The target is thrombopoietin from Percomorphaceae.

Target sequence: MALSRLLLLCMVASEVWDAETKPIDFVCNRAARRAMNVVAELESALSECSGLMTLSSPIQLPCPELHIASWESKSHQEQRGDIVASLKLLIEGVKVLKVLNLPTCGSSLLQRLEHNISNYMLIVTHLQLSGPVVSPSLSCVPRFTNSASTFLLKYNQLLIGKLERFMINLEDRCTAQ

Starting minibinder: NSDDEENERIAAIIRAIRQLISEVKRENPDLSIDELRSLLDIIMDLFSEAFKDNTKLRLAIVHLYAEERVRLMEAKAAQ

Predicted complex (target, then binder):
């Protein structure tokens, strides 16, 4: 009932909306990027699910390690390609984790994790970048893990390293007013 | 034109979601900030799934989600 009433009220609500949300808004807001990182919260909650500590099937890890000189020599399109390839591996890894989690423990947490990764994917893939498009490709031969904790560690490393540096390098587009 | 109409619909939906979040906070004053954050994540996951086929709306939902998490992080830091 409350949701239906709120939706009906919005049909008559004010037209104050002239700001369109764009992926660049995440480039320009460091607090928002930091606030979207749920890894520590999910790792803490998932550690209470005993069935996820050691995995019966290995999952692939991304290549999150940031090497500044090499990274800065890449175009924005190349950097995006690396990040997108890493996020794709992480999404596939969460799908494996969801299959391996036959008990209900952690199922909602894994859904939150998948949506969190998908949110970054949505932002990164829809940023308008100049220069030739580069197909997603990993910067390394991916390794495997049987540890959900290692998987989450690598995800966090991607977010605070390559992804954060990529966003900072685009901040010159935020100069307005 | 059709782009302006779509943007108006997106803005209306986002206002409805903001109002829902505000109502949930008001109706649950005893929840800790950590509990509110978990509840927010659940709510925003539901809207993200419901509107997964509309890229503009999905981006707006992500933006609203991030704004609300910033508010909760600031509230926790003030404790």

All structures and binding effects here are computed predictions, untested by experiment.

## Round 1

We begin by giving the binder isoleucine in place of Asp4, glutamine in place of Arg37, alanine in place of Thr55 and methionine in place of Leu59. The set is predicted to be harmless but no help, so we keep the starting design. Met59 reaches more of the target, adding Lys22, Ile123 and His126, while position 37 loses its salt bridge to target Glu41. Those effects may cancel.

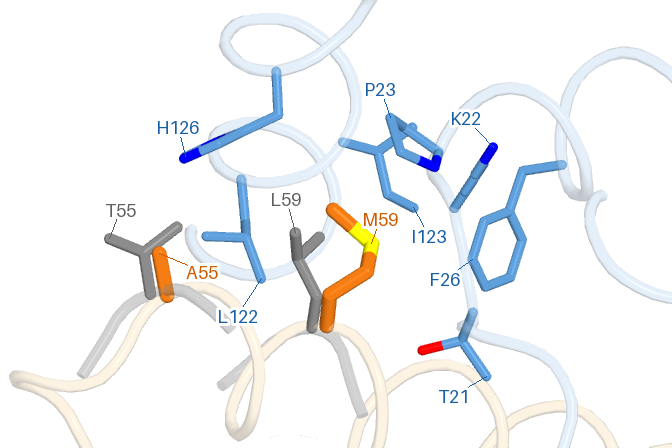
Met59 and Ala55 near target Pro23, Leu122 and His126, with old side chains gray, new ones orange and target residues blue. Here and below, any dashes link polar atoms that lie close in one sampled model; the discussion ignores those that don't recur across predictions.

## Round 2

Next come leucine in place of Arg58, leucine in place of Ala60 and histidine in place of Arg69. The predicted loss is large, and the binder cannot be placed reliably. Arg58 had hydrogen-bonded to target Asn119, and Arg69 had held the target's Ala35 backbone and Glu41, so these may be polar anchors.

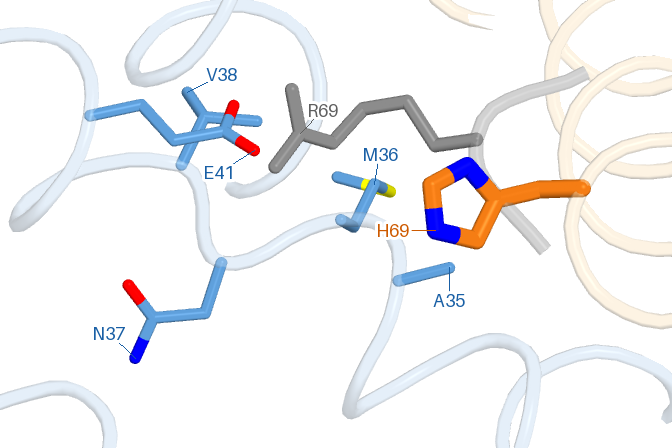
Histidine in place of Arg69, near target Ala35 and Glu41.

## Round 3

Threonine in place of Val62 and asparagine in place of Arg69 are predicted to be very harmful. No dependable binding geometry emerges. Threonine puts a hydroxyl where valine met target Phe26, Met36 and Asn119, and neutral asparagine cannot reproduce arginine's salt bridge. Either could matter.

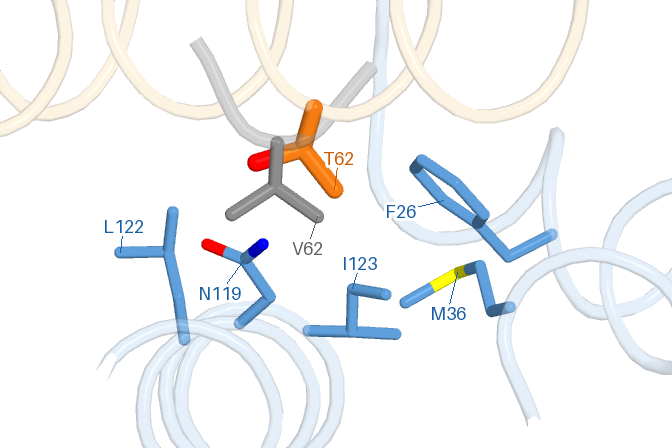
Threonine in place of Val62, near target Phe26, Met36 and Asn119.

## Round 4

Now take glutamine in place of Asp45, isoleucine in place of Leu59, glycine in place of Val62 and methionine in place of Ala66. We get a large predicted loss and an uncertain complex. Glycine may loosen the binder's third helix, while methionine may crowd the spot where alanine met target Ala32 and Met36.

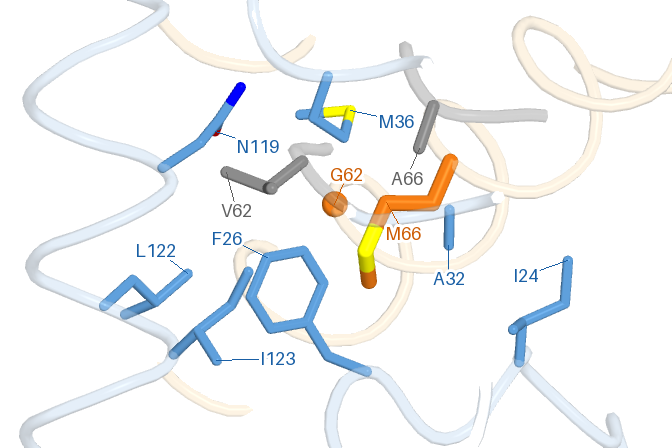
The new Met66 and Gly62, near target Phe26, Ala32 and Met36.

## Round 5

We try threonine in place of Asn7, leucine in place of Glu8, methionine in place of Arg37 and tyrosine in place of Leu59. This is predicted to be very harmful. Tyr59 hydrogen-bonds to the target's Lys22 backbone, but that apparently cannot offset lost contacts with target Trp17, Phe26 and Glu41.

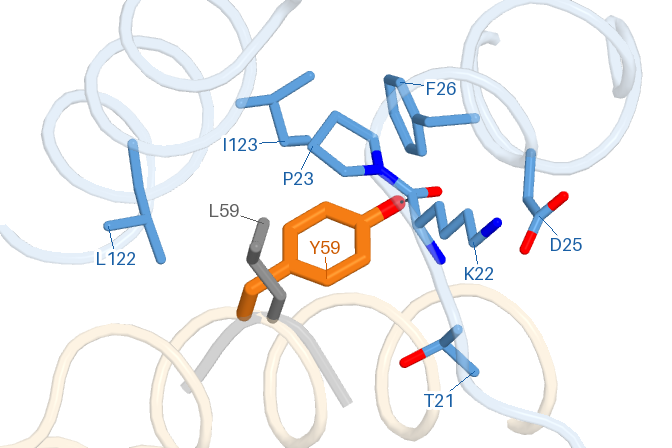
Tyrosine in place of Leu59, near target Lys22 and Pro23.

## Round 6

With valine in place of Ala16, phenylalanine in place of Gln19, tyrosine in place of Arg37 and valine in place of Thr55, the prediction hardly changes, and the starting design stays. Val55 rests against target His126 as threonine did. The salt bridge from position 37 disappears, suggesting it is dispensable.

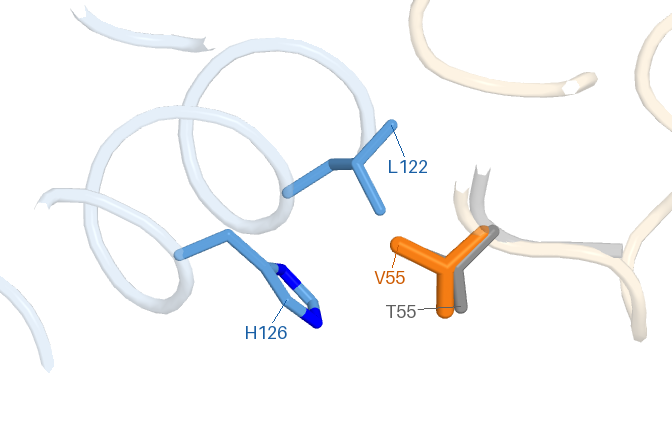
Valine in place of Thr55, near target Leu122 and His126.

## Round 7

Methionine in place of Leu20, glutamate in place of Asp41 and isoleucine in place of Ala60 bring a large predicted loss. Binder position 41 still pairs with target Arg112 and still sits beside the like charge of target Glu41. The binder shifts, though the contacts do not single out a cause.

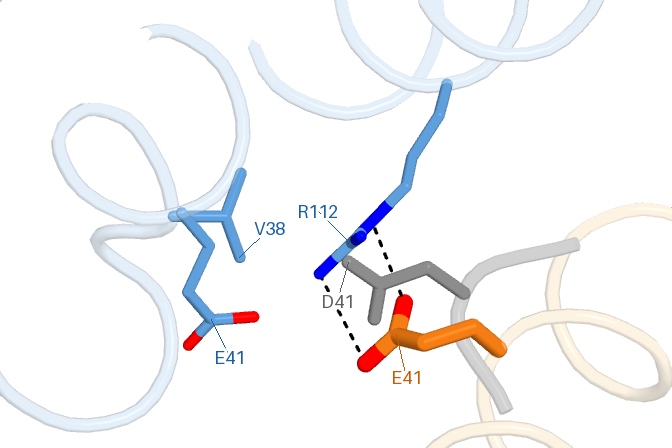
Glutamate in place of binder Asp41, near target Glu41 and Arg112.

## Round 8

Here we have tyrosine in place of Phe51, valine in place of Thr55 and asparagine in place of His63. The combination is predicted to be helpful and becomes the best design so far. Asn63 keeps target Thr21 but lets go of Phe26. Elsewhere, binder Glu49 hydrogen-bonds to target His115, and binder Leu59 reaches Thr21, so the benefit may be indirect.

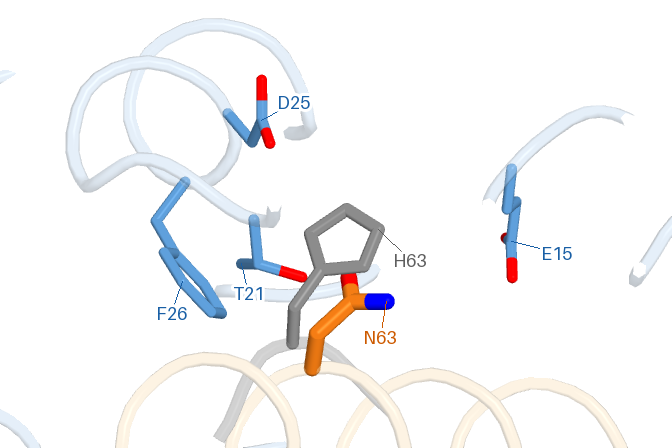
Asparagine in place of His63, near target Thr21 and Phe26.

## Round 9

Histidine in place of Glu8 and glutamate in place of Asp45 give a predicted gain, and we carry both forward. Position 8 has no lasting target contact before or after. Glu45 stays against target His115, whose hydrogen bonding moves from binder positions 45 and 49 to Ser48. That exchange does not clearly explain the gain.

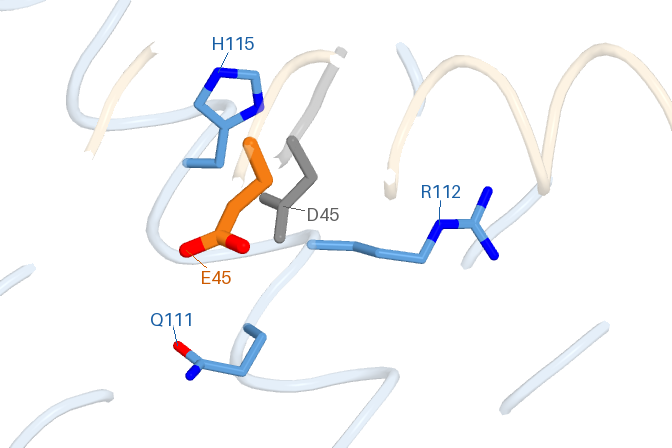
Glutamate in place of Asp45, near target Arg112 and His115.

## Round 10

We add tyrosine in place of Asn7, histidine in place of Arg15, phenylalanine in place of Asp41 and isoleucine in place of Leu59. Together they are predicted to be helpful, making this the best design so far.

Tyr7 gains hydrogen bonds to target Asp18 and the Ala19 backbone, and His15 trades a salt bridge with target Glu15 for packing against Trp17. Phe41 gives up a salt bridge too, but lies across target Gln111, Arg112 and His115, probably also relieving repulsion from target Glu41. Ile59 extends leucine's contacts to target Lys22 and His126. We cannot credit any one mutation.

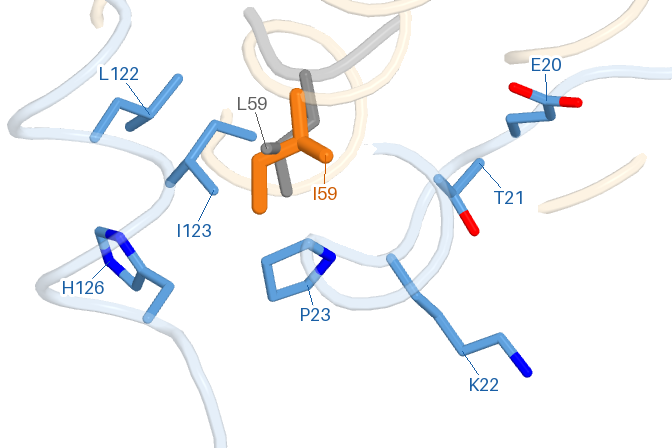
Isoleucine in place of Leu59, near target Pro23, Leu122 and His126.

## Round 11

Methionine in place of Ile14, tyrosine in place of Arg58 and tyrosine in place of Asn63 produce a large predicted loss, with no trustworthy placement. In the best design so far, Arg58 hydrogen-bonds to target Asn119, and Asn63 to the target's Glu20 backbone. Bulky rings may be unable to match that geometry.

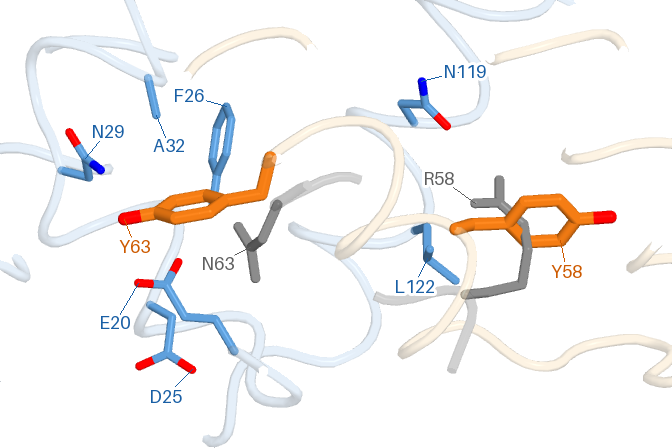
The new Tyr58 and Tyr63, overlaid on the earlier pose near target Glu20 and Asn119.

## Round 12

Consider isoleucine in place of Ala11, leucine in place of Lys56, glycine in place of Arg58 and methionine in place of Ile59. These are predicted to be very harmful, leaving the binding mode unresolved. Met59 was tolerated earlier, so suspicion falls more on removing Arg58, or on crowding target Trp17 and Asp18 from position 11.

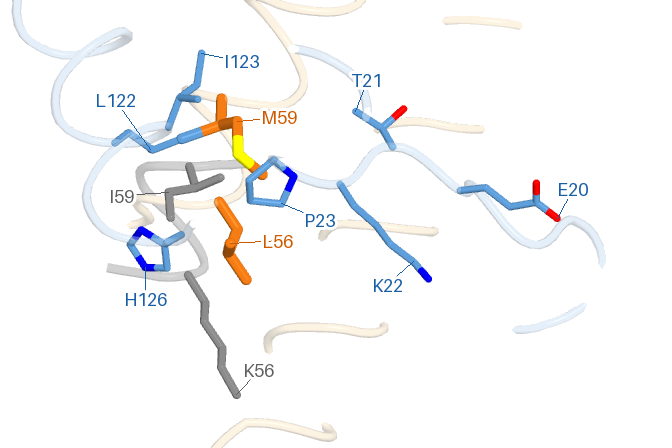
The new Met59 and Leu56, near target Thr21 and Leu122.

## Round 13

Asparagine in place of Ile10, proline in place of Ile59, lysine in place of Ala66 and serine in place of Arg69 lead to a large predicted loss. Without a reliable complex, we can only infer why: proline disrupts helices, lysine brings charge toward nonpolar target Ala32 and Met36, and serine cannot form a salt bridge.

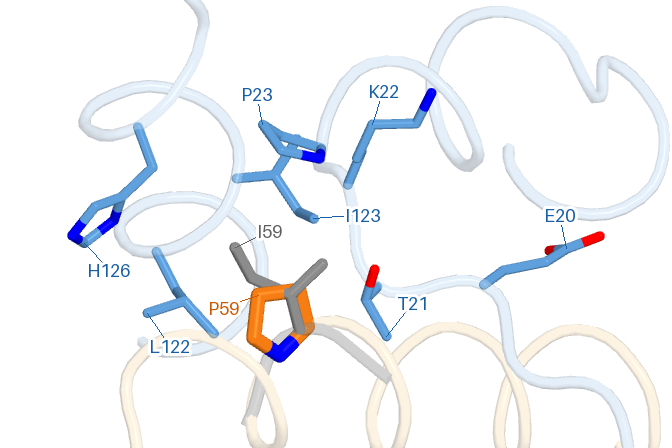
Proline in place of Ile59, overlaid on the earlier pose near target Pro23 and Leu122.

## Round 14

We turn to tyrosine in place of Arg18, leucine in place of Phe41 and lysine in place of Val55. The predicted loss is large. The binder moves, Leu41 holds none of phenylalanine's contacts, and binder Tyr7 loses its hydrogen bonds to the target. Simply being nonpolar may not suffice at position 41.

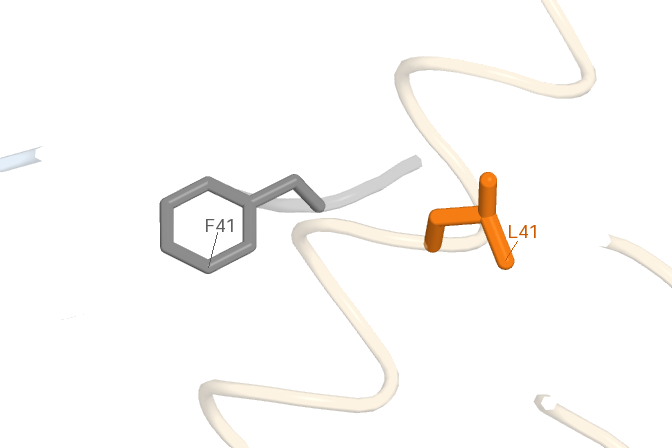
Leucine in place of Phe41, with the old binder overlaid on the new pose and no target residue close enough to draw.

## Round 15

Arginine in place of Ala12, aspartate in place of Phe41, phenylalanine in place of Asn63 and glutamine in place of Met73 are predicted to be harmful. Asp41 regains its salt bridge to target Arg112 but again neighbors the target's negative Glu41. Position 12 leaves target Trp17, and Phe63 lacks asparagine's hydrogen bond, so several costs may add up.

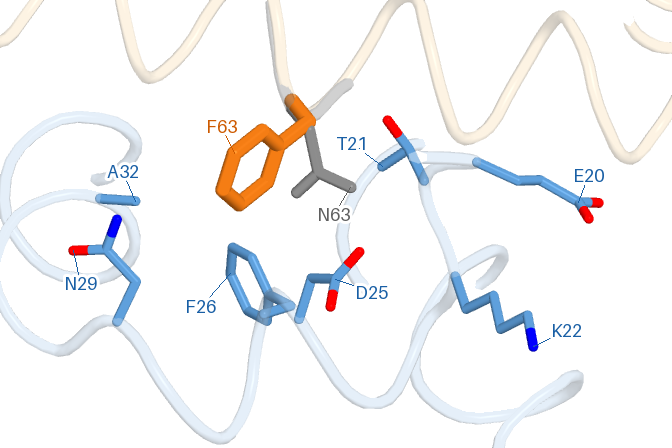
Phenylalanine in place of Asn63, near target Glu20, Asp25 and Phe26.

## Round 16

We try methionine in place of Arg37, leucine in place of Met44, methionine in place of Ala60 and phenylalanine in place of Val70. The result is a predicted loss. Met60 adds contact with target Glu20, and Phe70 with target Ala32. But position 37's salt bridge and binder Tyr7's hydrogen bonds disappear, perhaps outweighing the extra packing.

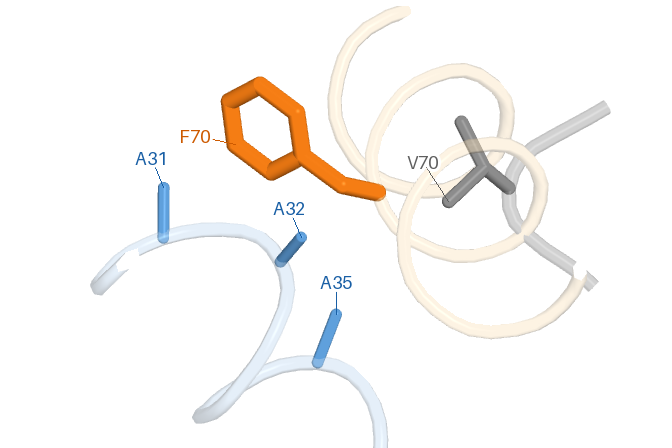
Phenylalanine in place of Val70, near target Ala31 and Ala32.

## What the target wants

The best design overall comes from round 10 and carries the mutations of rounds 8, 9 and 10. It shows a large predicted gain over the start, with a confidently modeled interface.

Final sequence: NSDDEEYHRIAAIIHAIRQLISEVKRENPDLSIDELRSLLFIIMELFSEAYKDNVKLRIAIVNLYAEERVRLMEAKAAQ

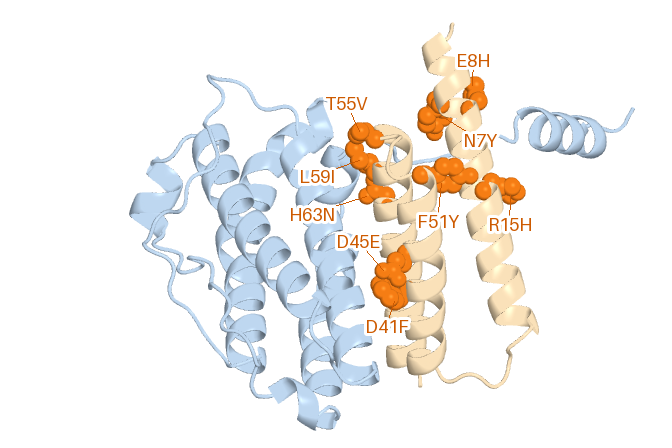
The final complex, with the target pale blue, the binder pale orange and side chains that differ from the start as orange spheres.

The predictions favor a binder whose third helix carries most of the interface with modestly sized nonpolar side chains. Val55 meets target His126, Ile59 spans the target's Thr21 to Pro23 loop and Leu122, Val62 meets target Asn119 and Ile123, and little Ala66 fits against target Ala32 and Met36. Polar links accompany them: Arg58 to target Asn119, Asn63 to the target's Glu20 backbone, and Arg69 to target Ala35 and Glu41.

On the other helices, the favored design uses rings, with Phe41 against target Arg112 and His115, and Tyr7 and His15 along the target loop around Trp17 to Thr21.

The predictions argue against replacing binder Arg58 or Arg69, putting glycine or proline in the third helix, enlarging Ala66, or keeping an acid at binder position 41. Because the mutations always came in groups, each of these preferences remains an inference.